# Fitting a minibinder to a MoaD/ThiS family protein

A phenylalanine sits on the loop that leads into this target's glycine-rich tail. Beside it lie strands bearing aliphatic side chains, a loop carrying arginine and asparagine, and a charged helix. The target is a MoaD/ThiS family protein from the TACK group, possibly a single domain of it, and the binder is a helical miniprotein of 94 residues.

Target sequence: MLVNIKFVGRTRELSGTGELQLHIPGAAKVTLRDVISALRERGVRVDAEEPGVLVLVNGRNASFIKGLDTEVDDKSEVVIAYFSGGG

Starting binder: SARGRRAIRDARDNERVVLQYLRKAKDYPAAEIAQNIGAVRRGRRALLREIRRLRRAPDRDDPETQRQIRTLKRLVRKYDRLIRRLKREVRRAQ

Co-folded model of the target and the binder:
């Protein structure tokens, strides 16, 4: 499954791109956990629960759907936005 | 400075994300909207830190640096407006 991810803010520099298609093996359902794991394997480290990070799935804050268990598919819009933390 | 340009670009991109969120916020529970306020507040703090950094830099009197400071100050005001709008939506939803 190809999952489209938009990186906003600081993650753009960490990922090397503003937008990425991730291939995640599997037939049906993919979760944000799978997305985060696949990103880590590509050297892109994202802590979805870090304060100052918003992960939106179809415009909704994933923490209020199912968090890391939130399901995504190839029609989902996943946005990872880093508002800079304390420093 | 290159760092100031990146900070401005990142802040504008994050503003767009929040603006898109606000367009649909009427459909969202108050607790979800409220969580986004924390992220925007952290972004505002980062803008203030960048302004302080630029004011102390050796090139602080350079016209480009002064333009970046002015732009960052405008962005702080925009972030304040985003926070107020998010708070208004929290009140409406509860």
């Amino acid at each position: 499954m190809l999952v489209n991810i938009k990186f906003v803010g600081r993650t753009r520099e960490l990922s090397g791109t503003g937008e990425l298609q991730l291939h995640i093996p599997g037939a049906a359902k993919v979760t944000l956990r799978d997305v985060i794991s696949a990103l880590r394997e590509r050297g892109v480290r994202v802590d979805a629960e870090e304060p100052g990070v918003l992960v939106l799935v179809n415009g909704r804050n994933a923490s209020f759907i199912k968090g890391l268990d939130t399901e995504v598919d190839d029609k989902s819009e996943v946005v990872i936005a880093y508002f800079s933390g304390g420093g | 400075s290159a760092r100031g340009r990146r900070a401005i670009r990142d802040a504008r991109d994050n503003e767009r994300v929040v603006l898109q969120y606000l367009r649909k916020a009427k459909d969202y529970p108050a607790a979800e909207i409220a969580q986004n306020i924390g992220a925007v507040r952290r972004g505002r703090r980062a803008l203030l830190r960048e302004i302080r950094r630029l004011r102390r830099a050796p090139d602080r009197d350079d016209p480009e640096t002064q333009r970046q400071i002015r732009t960052l100050k405008r962005l702080v005001r925009k972030y304040d407006r985003l926070i107020r709008r998010l708070k208004r939506e929290v009140r409406r939803a509860q």

All structures and binding effects described here are computed, and none is measured. In each round, a script makes substitutions in the baseline, the best design up to that point.

## Round 1: Ala39 to Lys, Ala46 to Ser

Compared with the starting binder, Ala39 to Lys with Ala46 to Ser produces much tighter predicted binding. Both lie on the binder's second helix. Ala39 rests against the target's Gly52, Leu54 and Phe83. Lysine keeps the latter two contacts and hydrogen-bonds to the target backbone at Pro51 and Val53. Ser46 trades contact with target Ser84 for a hydrogen bond to the backbone of Gly85.

Both new side chains plausibly satisfy exposed backbone groups, though their contributions cannot be separated. This design becomes the baseline.

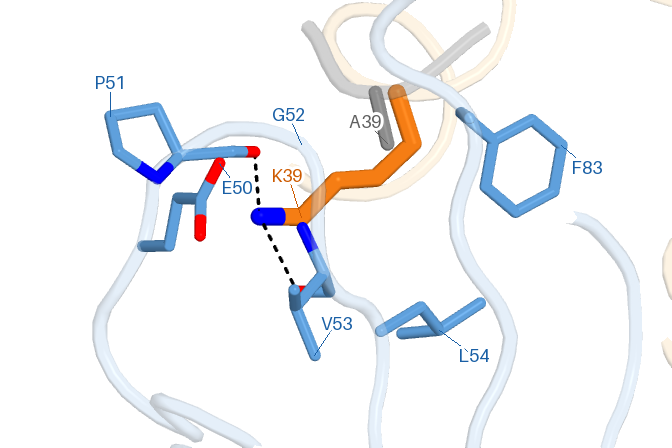
Ala39 to Lys near target Pro51, Val53 and Phe83, with the old side chain gray, the new one orange and target residues blue. These views use one predicted model apiece and draw its polar contacts as dashes; the text goes by what most predictions agree on, which may be fewer bonds.

## Round 2: Arg3 to His, Ala31 to Ile, Lys39 to Asp, Arg49 to Lys

With these four substitutions, predicted binding goes down sharply. Asp39 retains only the contact with target Phe83: it is short, and its carboxylate cannot donate hydrogen bonds to backbone carbonyls. That is a likely cause, though unproven. Position 3 remains out of steady contact, Ile31 still meets target Phe64, and Lys49 gains a hydrogen bond to the target's Gly86 backbone. The baseline stands.

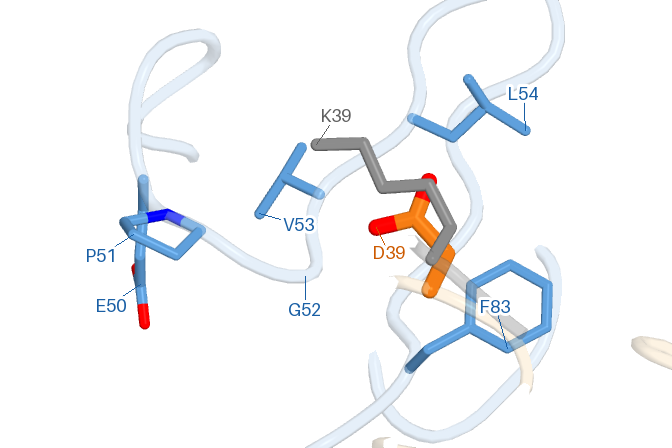
Lys39 to Asp near target Pro51, Val53 and Phe83.

## Round 3: Asp10 to Glu, Asn14 to His, Val18 to Ile, Glu32 to Arg

This set renders the binder far less sticky in the prediction, and is discarded. No reliable complex emerges, so only the old contacts offer clues. On the binder's first helix, Asp10 touches target Gly9, while Asn14 and Val18 meet Phe83. On the second, Glu32 forms a salt bridge with target Arg60. Arginine there would bring like charges together, one possible cause among several.

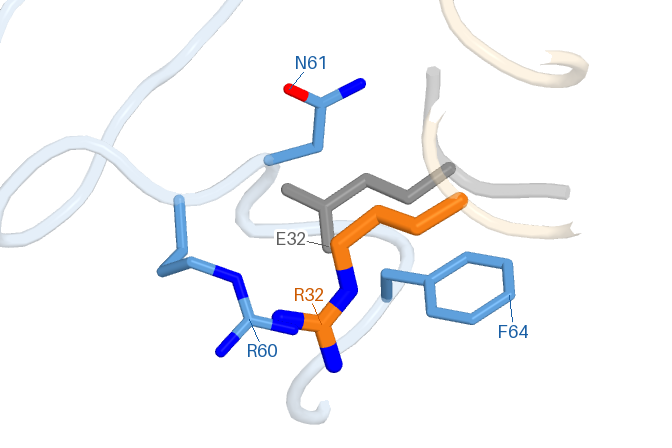
Glu32 to Arg, overlaid on the earlier pose, beside target Arg60, Asn61 and Phe64.

## Round 4: Arg3 to His, Asp10 to Glu, Glu32 to Ala, Ser46 to Thr

Once these substitutions are made, the modelled interaction is severely undermined, and the baseline stays. The binder's placement is again uncertain. Alanine cannot supply Glu32's salt bridge or its hydrogen bond to the target's Asn61 backbone, and Thr46 adds a branch beside the target's tail. No single change can be blamed.

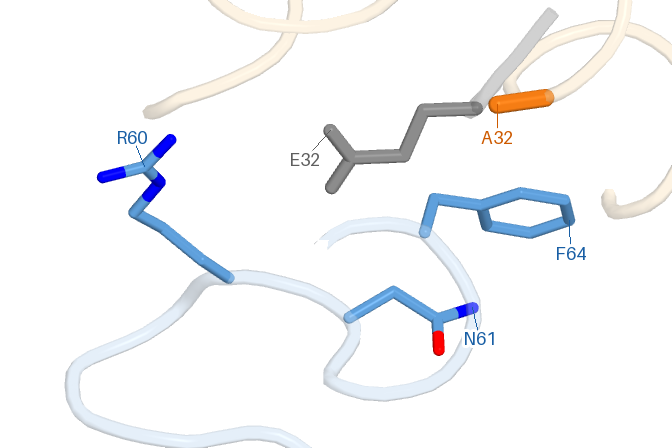
Glu32 to Ala beside target Arg60, Asn61 and Phe64.

## Round 5: Glu32 to Trp

Against the baseline, Glu32 to Trp produces much looser predicted binding and is dropped. This substitution alone leaves the binder without a dependable position. Glutamate pairs with target Arg60, bonds to the Asn61 backbone and lies against Phe64. A large neutral ring apparently cannot replace that combination of charge and fit.

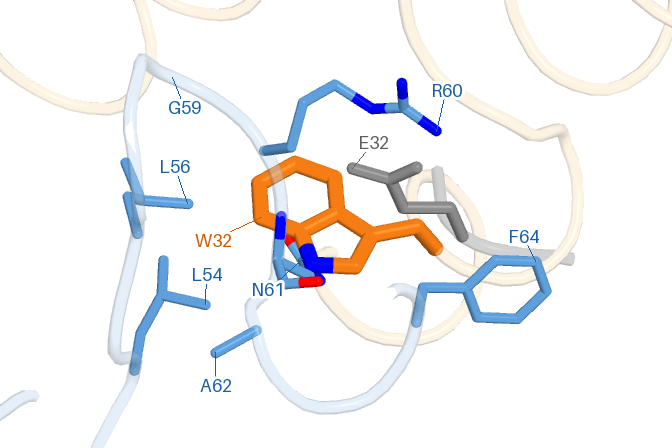
Glu32 to Trp, overlaid on the earlier pose, near target Arg60, Asn61 and Phe64.

## Round 6: Val17 to Ile

If Val17 is changed to Ile, predicted binding falls steeply, so valine stays. This first-helix residue faces the target's strands, and its contact shifts from Val8 to Val79. The binder's Asn36 also loses touch with target Leu54. These modest rearrangements do not explain so large an effect.

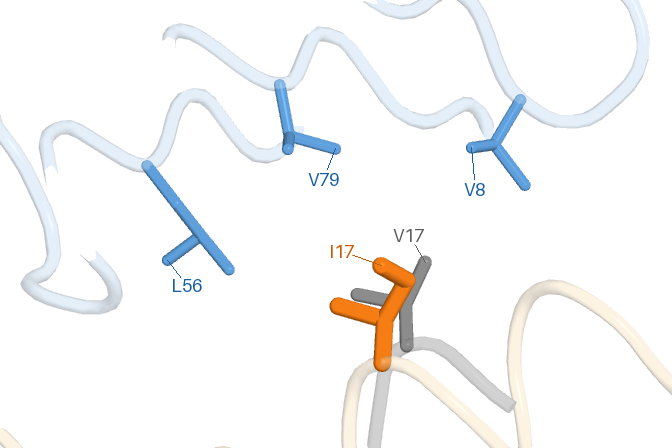
Val17 to Ile among target Val8, Leu56 and Val79.

## Round 7: Asn14 to Trp

Asn14 to Trp makes the modelled binder far less sticky and is not kept. Asparagine hydrogen-bonds to the backbone of target Tyr82 while resting on Phe83. The tryptophan variant has no trustworthy docked structure, suggesting that this spot suits a compact polar group better than a bulky ring.

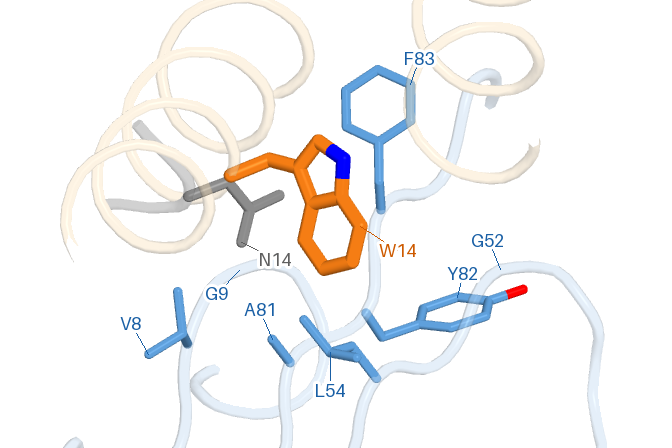
Asn14 to Trp near target Ala81, Tyr82 and Phe83.

## Round 8: Arg6 to Gln, Lys39 to Arg

With Arg6 to Gln and Lys39 to Arg in place, the predicted interaction is greatly weakened. Gln6, on the first helix, still touches target Glu13 but cannot form the salt bridge. Arg39 keeps lysine's packing and its bond to the target's Val53 backbone, but loses the bond to Pro51. Preserving charge evidently need not preserve geometry, although either substitution could be responsible. Neither is retained.

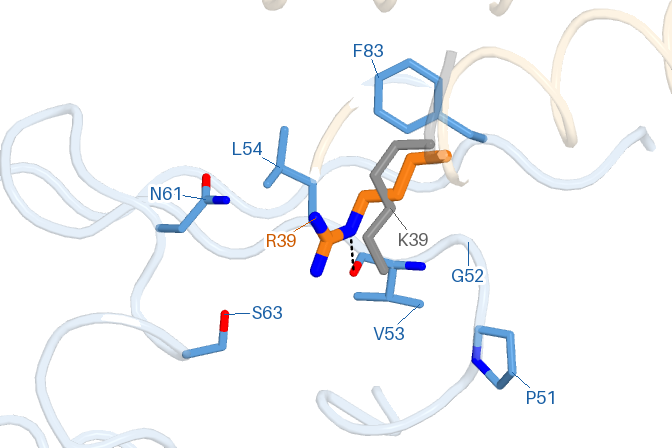
Lys39 to Arg near target Pro51, Val53 and Phe83.

## Round 9: Arg6 to Pro, Tyr28 to Leu, Glu32 to Gln, Arg49 to Gln

Relative to the baseline, this group produces much looser predicted binding and is rejected. With no credible arrangement to inspect, the reasons are conjectural. Proline can disrupt the first helix, Leu28 removes the loop aromatic that lies against target Arg60, and Gln32 removes that arginine's charged partner. Position 49 only grazed the target beforehand.

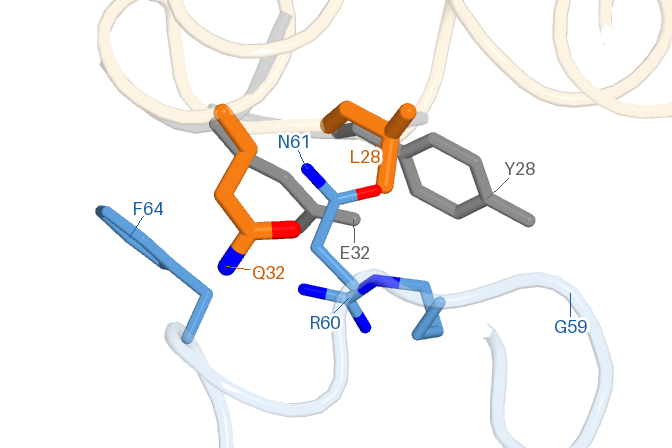
Glu32 to Gln and Tyr28 to Leu, overlaid on the earlier pose, beside target Arg60 and Asn61.

## Round 10: Lys24 to Gly, Tyr28 to Gln, Lys39 to Phe, Gly43 to Ala

If these four are introduced, predicted binding drops markedly, and the baseline holds. Position 24 has no steady target contact, Gln28 hydrogen-bonds to target Arg60, and Ala43 settles against Phe83. Phe39 covers much the same surface as lysine but cannot make its hydrogen bonds. The binder's Asn14 also loses its bond to target Tyr82. The added packing may not repay these lost backbone interactions.

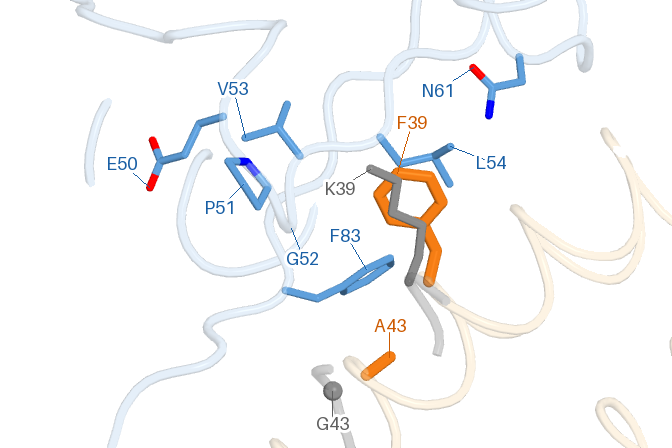
Lys39 to Phe and Gly43 to Ala near target Val53, Leu54 and Phe83.

## Round 11: Asp10 to Glu, Glu32 to Ala

Asp10 to Glu with Glu32 to Ala leaves the binder much less sticky by prediction, and both are set aside. The complex is poorly defined, as in round 4, so that round's other changes are not needed for the effect. Losing the acid at binder position 32 fits round 5, but a longer Glu10 might also be repelled by target Glu13.

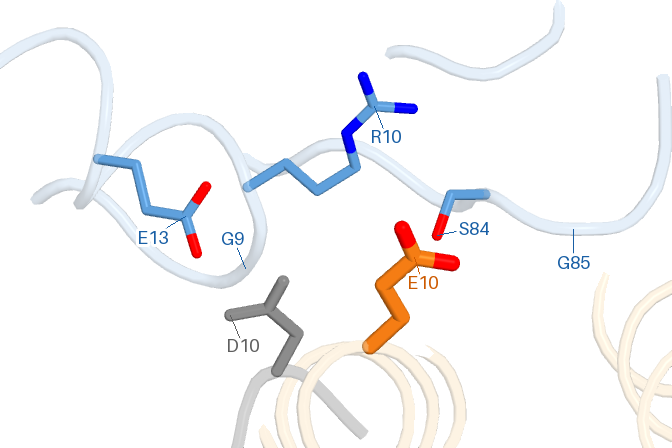
Asp10 to Glu near target Gly9, Arg10 and Glu13.

## Round 12: Arg6 to Pro, Asp10 to Gly, Tyr28 to Leu, Val40 to Pro

After these substitutions, the computed interaction is badly undermined, and the baseline remains. No convincing binding mode appears. Both interface helices receive a proline, and the first also gains a flexible glycine. Damage to the fold could matter as much as disturbing the contacts with target Glu13, Gly9 and Arg60.

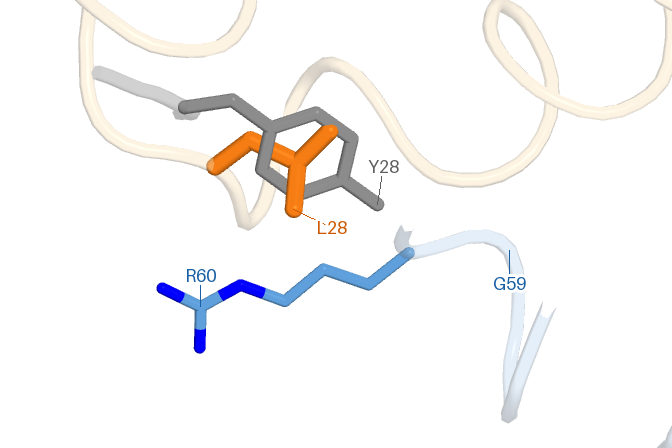
Tyr28 to Leu beside target Gly59 and Arg60.

## Round 13: Arg3 to Gln, Arg9 to Lys, Asp10 to Asn, Pro29 to Ala

Compared with the baseline, these changes produce far looser predicted binding and are abandoned. Asn10 replaces a like-charge encounter with a hydrogen bond to target Glu13. However, binder positions 6 and 9 both lose their salt bridges to that residue, and Lys9 stays near the target's positive Arg12. Gln3 and Ala29 make no steady contact. Poorer charge pairing is a possible explanation.

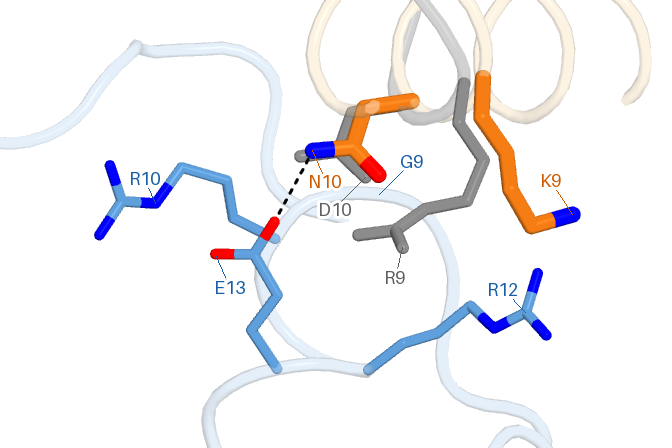
Asp10 to Asn and Arg9 to Lys near target Gly9, Arg12 and Glu13.

## Round 14: Arg42 to Phe

If Arg42 is replaced by Phe, predicted binding goes up. In the baseline, this second-helix arginine touches only target Pro51. The ring also reaches Gly52, Tyr82 and Phe83, probably burying nonpolar surface that arginine covers poorly.

The gain comes despite the loss of binder Arg6's salt bridge and Asn36's contact with target Leu54, so neither seems essential. Phe42 joins the baseline.

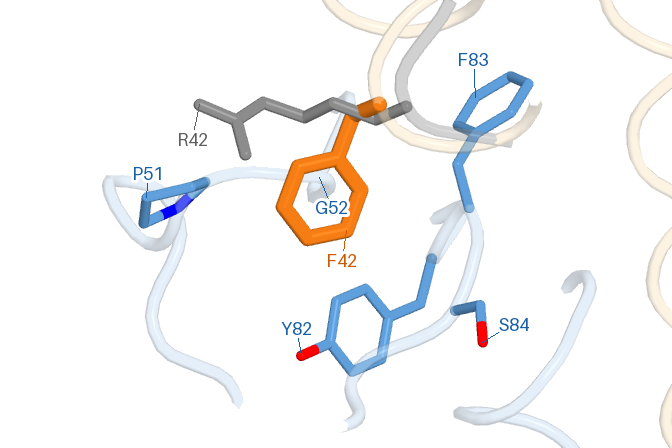
Arg42 to Phe among target Pro51, Gly52, Tyr82 and Phe83.

## Round 15: Arg9 to Ala, Glu32 to Tyr, Gln35 to Met, Lys39 to Tyr

This combination renders the binder far less sticky in the model and is not adopted. Its orientation is unresolved. The original side chains provide salt bridges to target Glu13 and Arg60, and hydrogen bonds to Asn61 and the Val53 backbone. Replacing them together plausibly removes too much of the polar pairing that positions the helices.

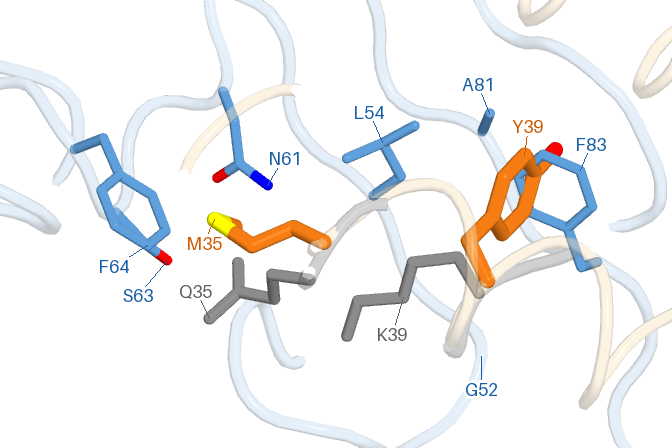
Lys39 to Tyr and Gln35 to Met, overlaid on the earlier pose, near target Leu54, Asn61 and Phe83.

## Round 16: Val18 to Thr

Once Val18 to Thr is made, the predicted interaction is preserved at about the baseline level. Threonine, similar in shape but more polar, only brushes target Phe83, while binder Tyr28 gains a hydrogen bond to the target's Gly59 backbone. Valine's contact seems dispensable, but with no clear gain the baseline is unchanged.

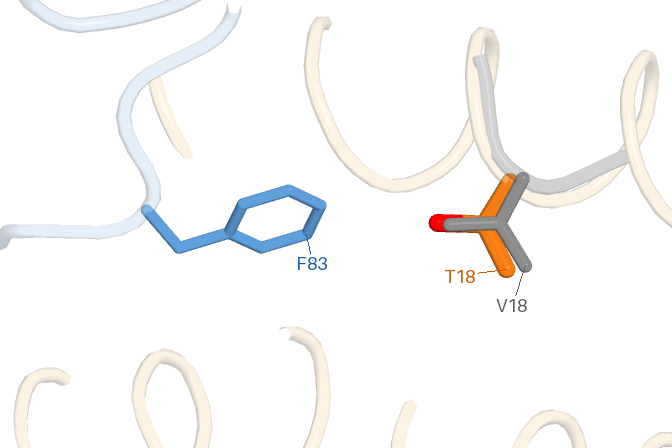
Val18 to Thr beside target Phe83.

## Round 17: Glu32 to Pro

Set against the baseline, Glu32 to Pro produces much looser predicted binding and is discarded. The binder again finds no well-defined position. Proline may distort the helix, but it also shares something with every other replacement tried here: it lacks a negative charge for target Arg60.

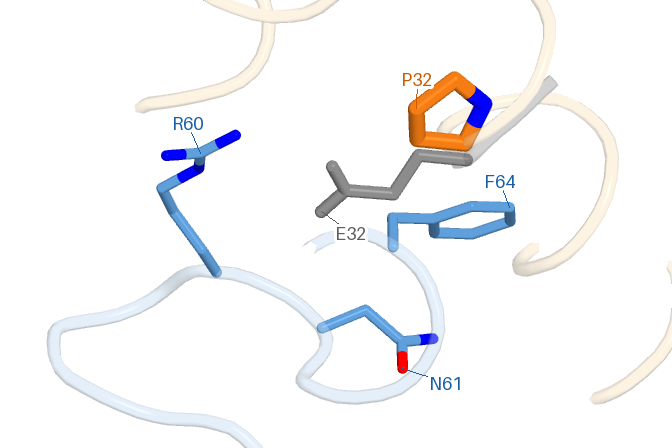
Glu32 to Pro beside target Arg60, Asn61 and Phe64.

## Round 18: Gly4 to Ala, Val17 to Phe, Val18 to Thr, Asn36 to Ala

With these four substitutions, predicted binding rises. Where Val17 meets only target Val8, phenylalanine spreads across Val8, Leu54, Leu56, Val79, Ala81 and Phe83. Binder Asp13 also gains a hydrogen bond to the target's Gly9 backbone. Ala4 has no steady contact, Thr18 scarcely reaches Phe83, and Ala36 gives up a hydrogen bond to target Asn61.

Filling the hydrophobic patch is the likeliest benefit, though Phe17 is never tested alone. Given the isoleucine result, shape may matter more than added hydrophobicity. All four enter the baseline.

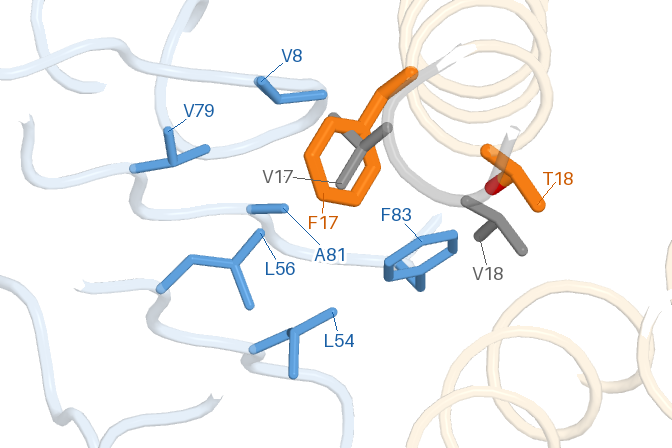
Val17 to Phe and Val18 to Thr near target Val8, Leu54, Leu56 and Phe83.

## Round 19: Phe17 to Met, Tyr28 to His, Gln35 to Asn, Lys39 to Phe

These substitutions make the binder much less sticky in the prediction, and none is kept. His28 and Asn35 preserve their predecessors' contacts. Met17, however, reaches only target Val8 and Phe83, and Phe39 forfeits the bond to the Val53 backbone. The backbone hydrogen bond between binder Gly43 and target Phe83 also disappears. These losses probably act together.

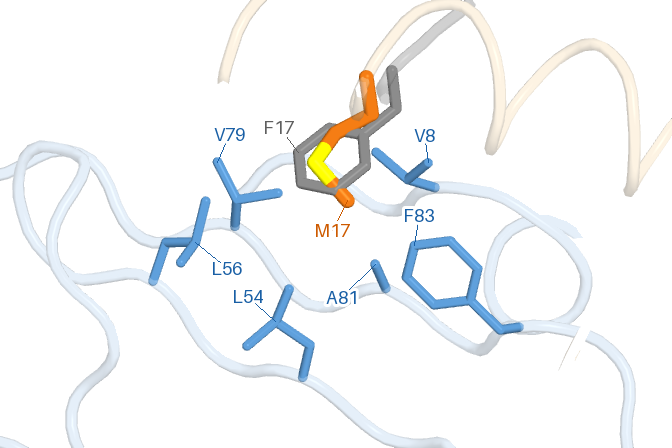
Phe17 to Met among target Val8, Leu54, Leu56 and Phe83.

## The resulting design

The best design comes from round 18, with a confidently modelled interface and far stronger predicted binding than the start. It carries Gly4 to Ala, Val17 to Phe, Val18 to Thr, Asn36 to Ala, Ala39 to Lys, Arg42 to Phe and Ala46 to Ser.

Final binder: SARARRAIRDARDNERFTLQYLRKAKDYPAAEIAQAIGKVRFGRRSLLREIRRLRRAPDRDDPETQRQIRTLKRLVRKYDRLIRRLKREVRRAQ

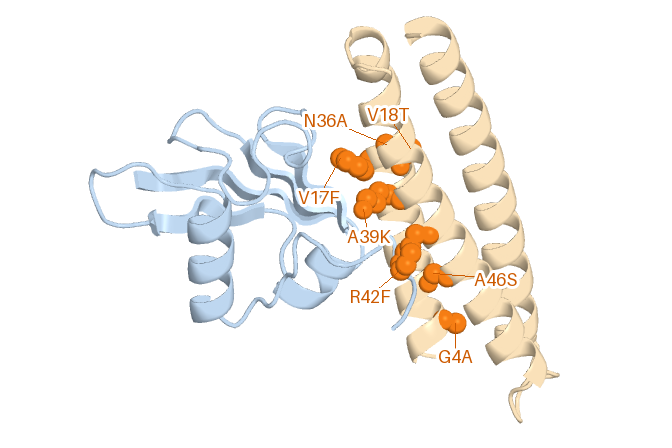
The final complex, with the target pale blue, the binder pale orange and side chains that differ from the start as orange spheres.

## What the target wants

The predictions favor aromatic packing around the target's Phe83. Phenylalanine at binder position 17 covers the hydrophobic strands, and another at 42 lies against Pro51 and Gly52. Only the latter has its benefit shown in isolation.

They also favor closely matched polar groups. Binder position 32 wants glutamate to pair with target Arg60, and position 14 a compact amide for the Tyr82 backbone. Lysine at 39 and serine at 46, gained together, bond to the target backbone at Val53 and Gly85. Binder Arg9 and Asp13 complement target Glu13 and Arg12, while position 18 accepts valine or threonine.

The predictions argue against replacing the binder's Glu32, putting tryptophan at 14 or using isoleucine at 17. On evidence from combined substitutions, they also discourage exchanging Lys39, even for arginine, and placing proline in the interface helices.